# A helical minibinder against a Rhizobium DUF1488 protein

This site on the DUF1488 domain-containing protein from Rhizobium poses a mixed chemical problem. Its strands and loops place aromatic and aliphatic side chains beside acids, bases and exposed backbone. A binder has to cover the greasy parts while finding partners for the polar groups it takes away from water.

Target sequence: MPLSFPNHMRSFDQTGNRVRFAGYDGVFEVQFYIEADVLRKLSTRSAFAESDLLITFDDCRDEILSVARKAYNRGHSHTICTLTVADFH

Starting binder, 92 residues: SDEVEEALRVLESAGEVFDNVLELFEEAGDDEHLVEEILENAQRNFRRFRRWVEENIADDPELMRIARALERYIRRIIRRIERRLRRIRRNQ

In silico complex, binder last:
Amino acid sequence: MPLSFPNHMRSFDQTGNRVRFAGYDGVFEVQFYIEADVLRKLSTRSAFAESDLLITFDDCRDEILSVARKAYNRGHSHTICTLTVADFH
Amino acid sequence: SDEVEEALRVLESAGEVFDNVLELFEEAGDDEHLVEEILENAQRNFRRFRRWVEENIADDPELMRIARALERYIRRIIRRIERRLRRIRRNQ
């Protein structure tokens, strides 16, 4: 069953300095993280604050979800998946 | 039947998901934040699995036997993760 993202929920994980979001592989939830460093690189802002992390995520959501699907397929059945700069080209 | 085959695929997938949870847990060592994240993910997916079992196979005794064995396995994994987290917090 293909990975689905049925909602737009996301939140900041301060301890890990990353944004959480979730996808679903049928019955099972896949917990995704995207590192703040990725969001900084995706942003067009010259000054980048913590509040910009969620804004940037929302603005770039389609690209982030496309990368998340590719990373998940490499990871087979891993229900925790972190997107890093290496996952974005 | 196609329904039984699909149910068996879900049951097999649950085994694989929680084998991977155990692997991640063993790799996490005493990293409190990572152990907490693994536990929360495992607990959510166990609740999702139990809901699926109740909704889809509760009336099939053979499939329920497999599901109960998986539930016992998953509970053991979750208890191991909980025990390590308690130990980590005691040592903080």

Every structure and binding outcome here comes from computation, with no experimental measurement behind it. Each mutant is built on, and compared with, the best design so far, called the template.

## Helix 2 along the target's strands

The first mutant is Glu16His + Glu37Tyr. Binder Glu16 only grazes target Ser77, while Glu37 hydrogen-bonds to and packs against target Tyr33, close to the like charge of Asp13. With the pair introduced, predicted affinity falls sharply. His16 finds no steady partner. Tyr37 lies against target Gln31, Tyr33 and Ile80 and hydrogen-bonds to Gln31, but binder Asn41 loses its hydrogen bonds to Thr79, and Arg44 its bond to Gln31. The ring may disturb its neighbors, though the two substitutions cannot be judged separately.

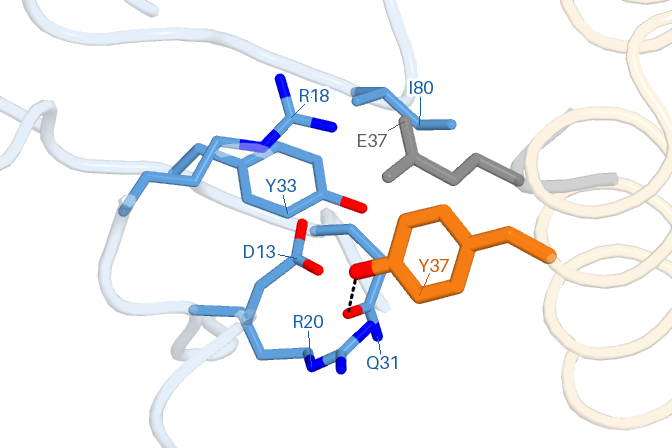
Glu37Tyr near target Asp13, Arg20, Gln31, Tyr33 and Ile80, with the old side chain gray, the new one orange and target residues blue. Throughout, dashed lines are the polar contacts of just the one model drawn; the text goes by what most predictions agree on, which may be fewer bonds.

Asn45Gly changes a binder residue that packs against target Phe28 and Glu29 and hydrogen-bonds to the Glu29 backbone. The computed verdict is strongly unfavorable, and no reliable binding pose emerges. Glycine has no side chain to offer the strand, and it may also loosen the helix.

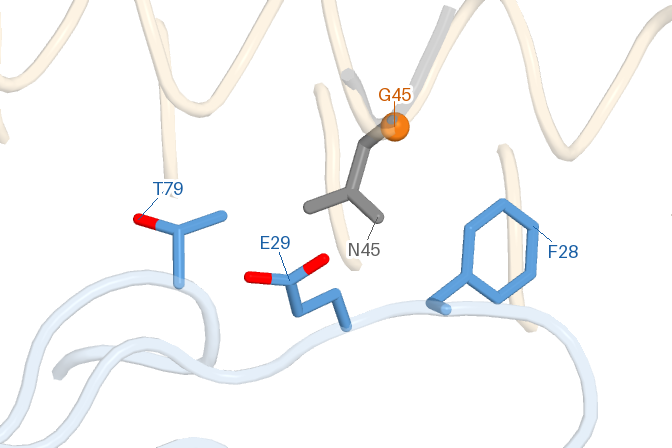
Asn45Gly beside target Phe28, Glu29 and Thr79.

Ala14Trp + Asn45Arg replaces two binder residues that both touch target Phe28. The combination seems to hurt predicted binding badly, leaving the complex without a well-defined arrangement. Both new side chains are much larger, so crowding is plausible, but either could be responsible.

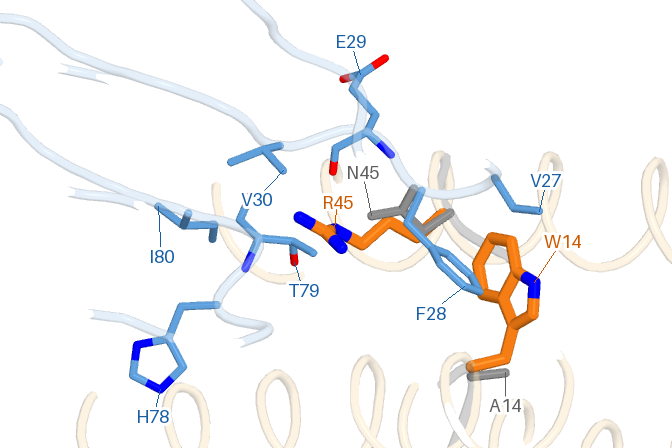
Ala14Trp + Asn45Arg laid onto the earlier design's pose, near target Val27, Phe28, Glu29 and Thr79.

Binder Arg44 forms a salt bridge with target Glu29 and a hydrogen bond with Gln31. With Arg44Lys introduced, modelled affinity holds steady. Lysine keeps the salt bridge and packs against Glu29, so the bond to Gln31 appears dispensable.

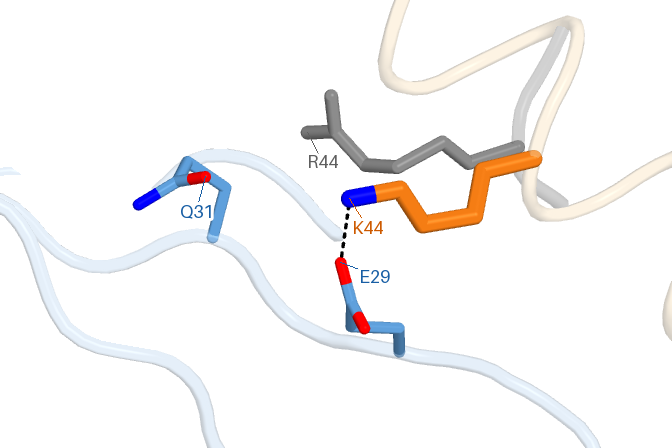
Arg44Lys with target Glu29 and Gln31.

Arg44Leu removes the charge from that same partner of Glu29 and Gln31. The predicted verdict is neutral. Leucine simply rests against Glu29, and binder His33 loses its hydrogen bond to target Asp13. The salt bridge probably adds little, as is common when water competes for both charges. The template keeps Arg44.

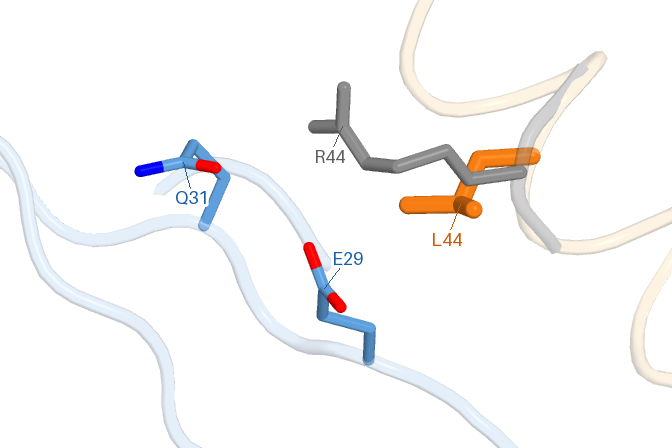
Arg44Leu with target Glu29 and Gln31.

## The target's Ser77–Thr79 loop and the periphery

Asn20Asp alters a helix 1 residue that hydrogen-bonds to the backbone of target Ser77 and packs against His78. The substitution seems to help predicted binding, and this mutant becomes the template. Asp20 hydrogen-bonds to His78 and the Thr79 backbone and packs against both residues. A carboxylate is a strong acceptor, which likely suits the donors in this loop. The gain comes even though a few contacts lapse, including the bond from binder Asn41 to the Thr79 backbone.

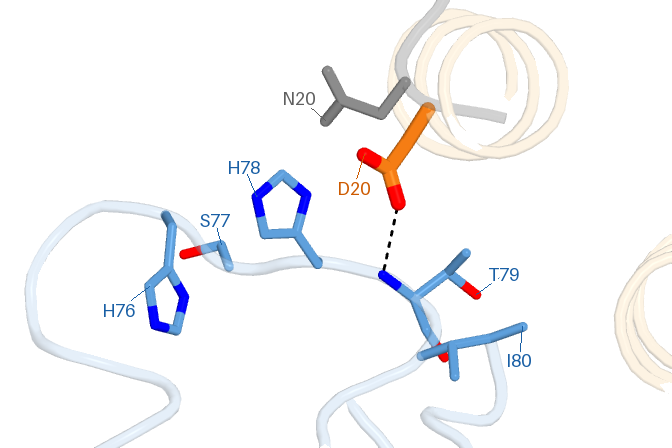
Asn20Asp beside target His76, Ser77, His78, Thr79 and Ile80.

Binder Ile38 now only brushes target Ile80. With Ile38Phe introduced, expected affinity falls. The ring does pack against Ile80, but binder Asp20 loses its hydrogen bond to His78 and its packing on Thr79. The added bulk may shift the loop away from the aspartate, costing more than the new contact returns.

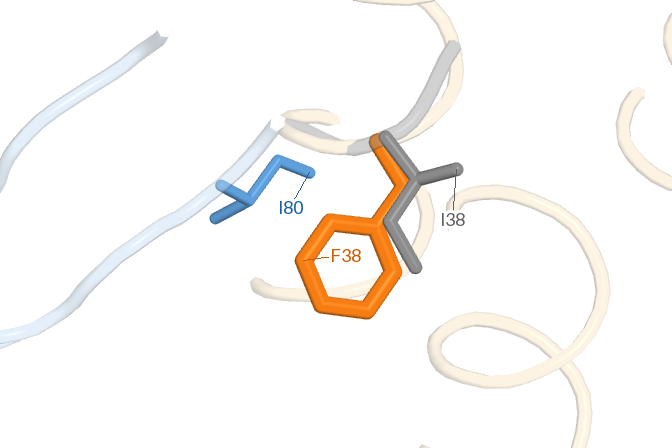
Ile38Phe next to target Ile80.

Gln92Asn shortens the binder's C-terminal residue, which has no lasting contact with the target. The computed verdict is neutral. Asn92 is equally uninvolved, and new packing between binder His33 and target Asp13 has no evident link to so distant a change.

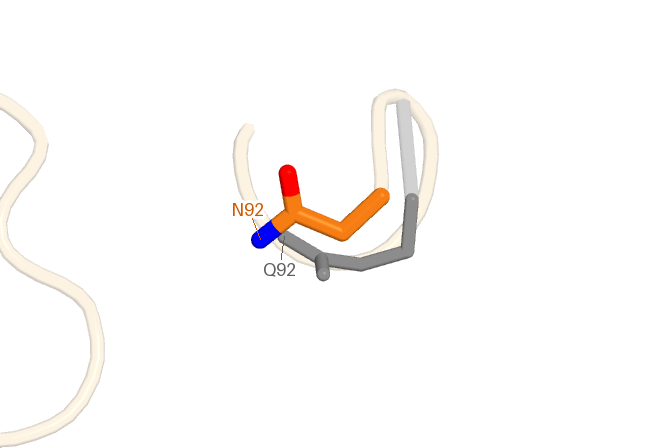
Gln92Asn, with no target residue close enough to be drawn.

His33Tyr + Glu37Ile changes two neighbors on helix 2. Binder His33 hydrogen-bonds to target Asp13 and touches Thr15. Glu37 sits near Asp13, forms a salt bridge with target Arg20 and hydrogen-bonds to target Tyr33. The pair seems not to matter for predicted binding. The binder's new tyrosine keeps the Asp13 bond and covers Thr15 and Gly16, while Ile37 packs against target Tyr33 and Ile80. Added packing and relief of charge repulsion may offset the lost polar bonds. Neither substitution is kept.

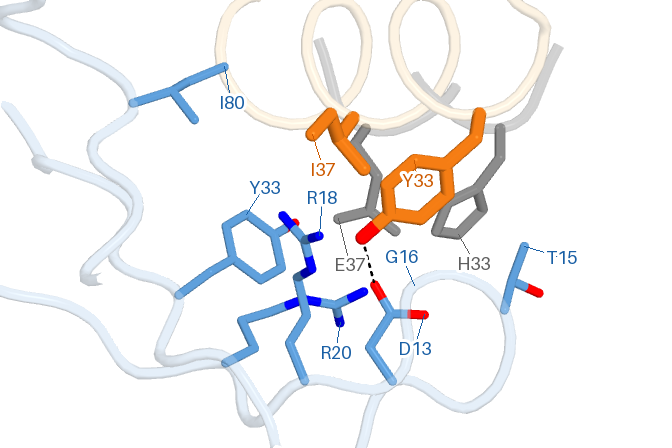
His33Tyr + Glu37Ile among target Asp13, Thr15, Gly16, Arg20, Tyr33 and Ile80.

## The surface around target Glu29 and Thr79

Binder Asn41 hydrogen-bonds to target Thr79 and packs against Ile80. With Asn41Gln introduced, predicted affinity is essentially unchanged. The longer amide reaches the backbones of both Glu29 and Thr79, apparently trading one polar arrangement for another of similar worth.

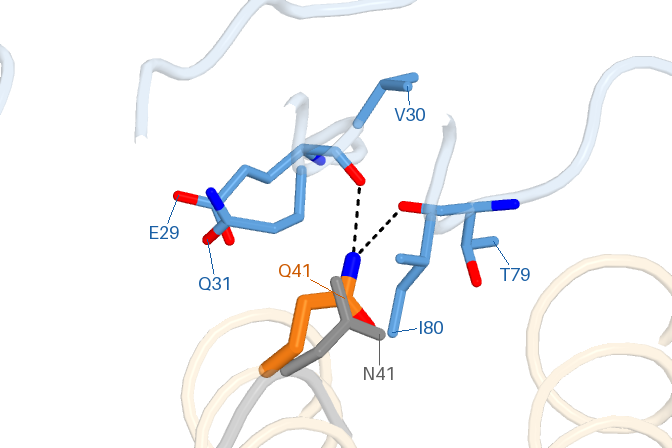
Asn41Gln near target Glu29, Val30, Gln31, Thr79 and Ile80.

Asn41Thr puts a short, branched side chain in place of the same contact with Thr79 and Ile80. The modelled verdict is neutral. Thr41 packs against Thr79 without hydrogen-bonding, and binder Asp20 switches from target His78 to Ser77. A hydrogen bond from position 41 therefore looks optional, and Asn41 stays for now.

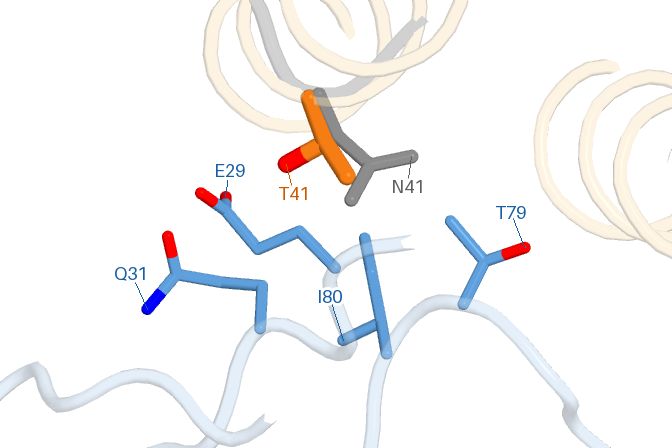
Asn41Thr near target Glu29, Gln31, Thr79 and Ile80.

Asn45Arg, this time alone, replaces the amide lying against target Phe28 and Glu29. It seems to hurt predicted binding severely, and the binder cannot be placed with confidence. Arginine is thus damaging even without Trp14. Although Glu29 offers an opposite charge, the long side chain probably cannot reproduce asparagine's close fit to the backbone.

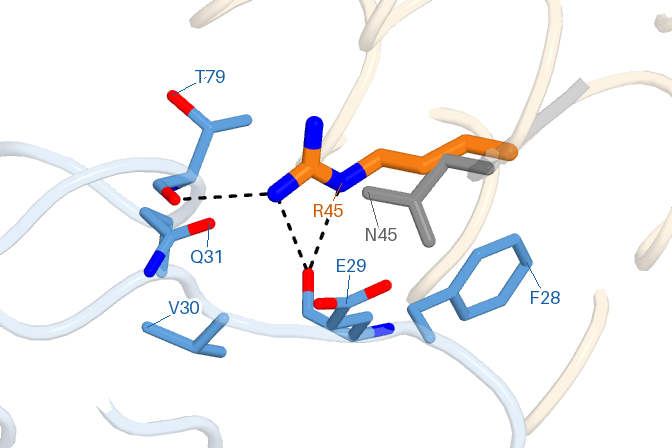
Asn45Arg beside target Phe28, Glu29, Val30, Gln31 and Thr79.

Glu37Asn + Asn45Asp alters both the binder's partner for target Arg20 and Tyr33 and its link to the Glu29 backbone. With these introduced, computed affinity drops steeply, and no dependable pose is found. Aspartate has asparagine's shape, but it lacks the amide donor and would bring negative charge near Glu29. That is a plausible cause, although Asn37 may contribute.

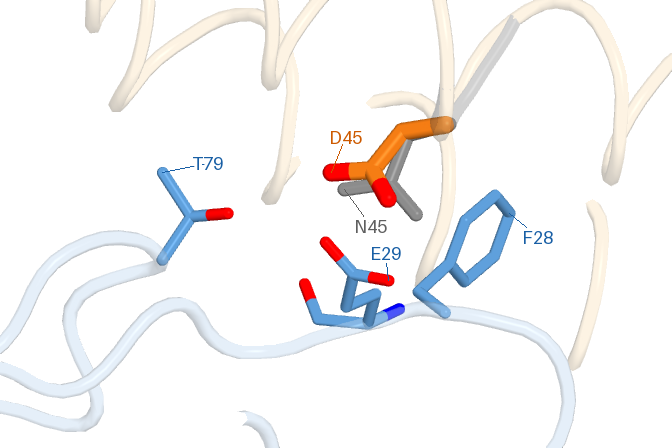
Asn45Asp laid onto the earlier design's pose, with target Phe28, Glu29 and Thr79.

Asn45Pro places a ring at the same contact with target Phe28 and Glu29. The predicted verdict is strongly unfavorable, and the docking is uncertain. Proline cannot donate a hydrogen bond and is likely to distort helix 2 as well.

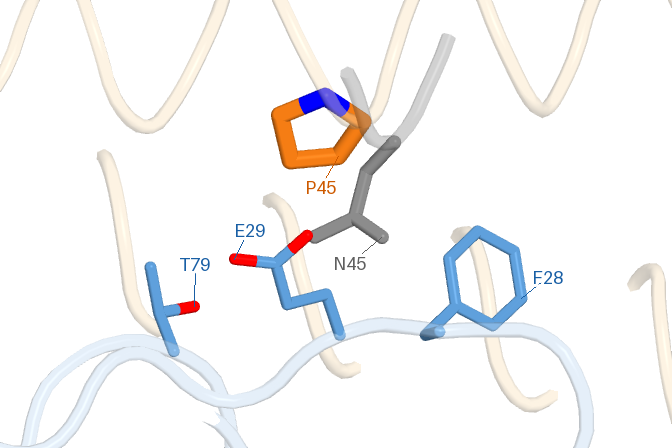
Asn45Pro beside target Phe28, Glu29 and Thr79.

Val10Asp + Asn45Val changes binder Val10, which packs against target Val27, along with the asparagine facing Phe28 and Glu29. The pair seems to hurt modelled binding greatly, and no convincing complex forms. Aspartate would put charge against a nonpolar side chain, and valine would leave the Glu29 backbone without its partner. Their separate costs are unknown, and the template retains Val10 and Asn45.

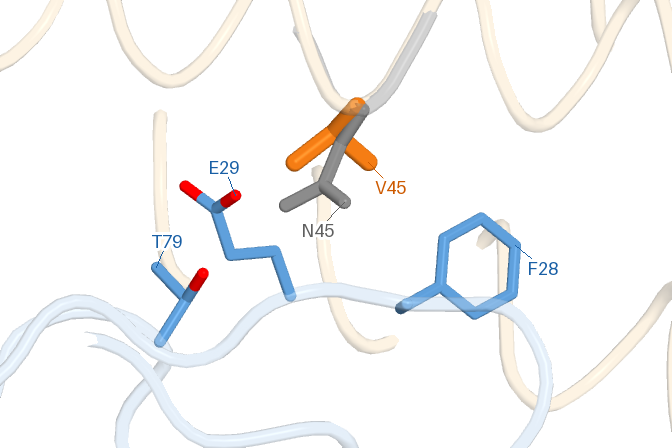
Asn45Val laid onto the earlier design's pose, with target Phe28, Glu29 and Thr79.

## From target Arg18 to Ile80

Leu34Glu + Asn41Leu changes binder Leu34, which has no steady target contact, and Asn41, the partner of Thr79 and Ile80. With both introduced, predicted affinity rises, and the mutant becomes the template. Glu34 forms a salt bridge with target Arg18. Leu41 packs against Glu29, Gln31, Thr79 and Ile80, presumably using the nonpolar portions of the first three. Binder Asp20 also gains a hydrogen bond to Thr79 while losing one to His78. The ion pair, the broader packing or both could explain the improvement.

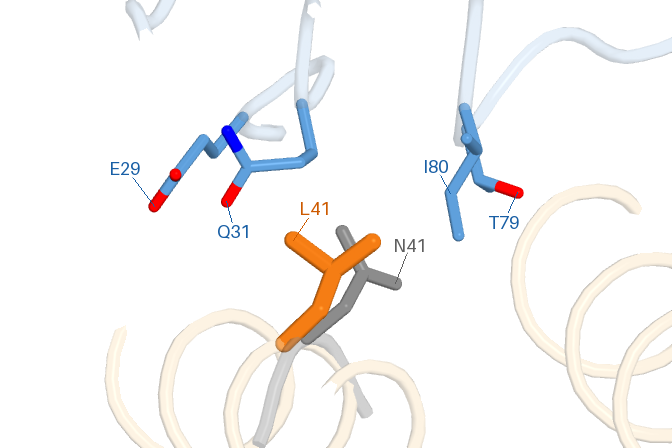
Asn41Leu among target Glu29, Gln31, Thr79 and Ile80.

Leu41Met replaces the leucine spanning target Glu29, Gln31, Thr79 and Ile80. The computed verdict is neutral. Methionine touches only Thr79 and Ile80, suggesting that leucine's wider reach is not essential. Leu41 stays.

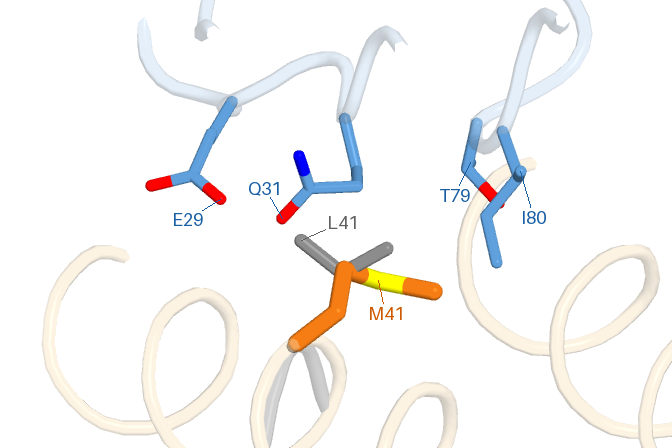
Leu41Met among target Glu29, Gln31, Thr79 and Ile80.

## What this target wants from a binder

The best design carries Asn20Asp + Leu34Glu + Asn41Leu. It is predicted to bind better than the starting binder, through a confidently modelled interface.

Final sequence: SDEVEEALRVLESAGEVFDDVLELFEEAGDDEHEVEEILELAQRNFRRFRRWVEENIADDPELMRIARALERYIRRIIRRIERRLRRIRRNQ

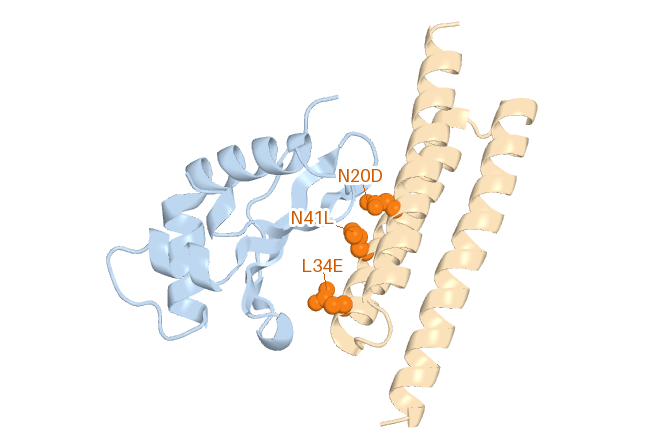
The whole final complex, with the target pale blue, the binder pale orange and the side chains that differ from the start as orange spheres.

Above all, the predictions favor asparagine at binder position 45, packed against target Phe28 and bonded to the Glu29 backbone. Glycine, arginine and proline each undo the modelled complex alone, as do aspartate and valine in double mutants, which points to a need for a compact, neutral amide. Around it, binder Val10, Ala14, Val17, Phe49 and Trp52 cover target Val27 and Phe28, and Arg48 bonds to the Val27 backbone. These contacts persist from start to finish, though none is tested alone.

The predictions also favor aspartate at binder position 20, accepting hydrogen bonds from the target's Ser77–Thr79 loop. Glutamate at 34, facing target Arg18, is favored together with leucine or methionine at 41, against Thr79 and Ile80. Position 44 accepts arginine, lysine or leucine, and positions 33 and 37 tolerate a joint change to tyrosine and isoleucine.

The changes to avoid, by these predictions, are replacing Asn45, placing phenylalanine at 38, and combining histidine at 16 with tyrosine at 37. In the last two cases an aromatic ring gains contact with target Ile80, yet nearby hydrogen bonds are lost and predicted binding weakens.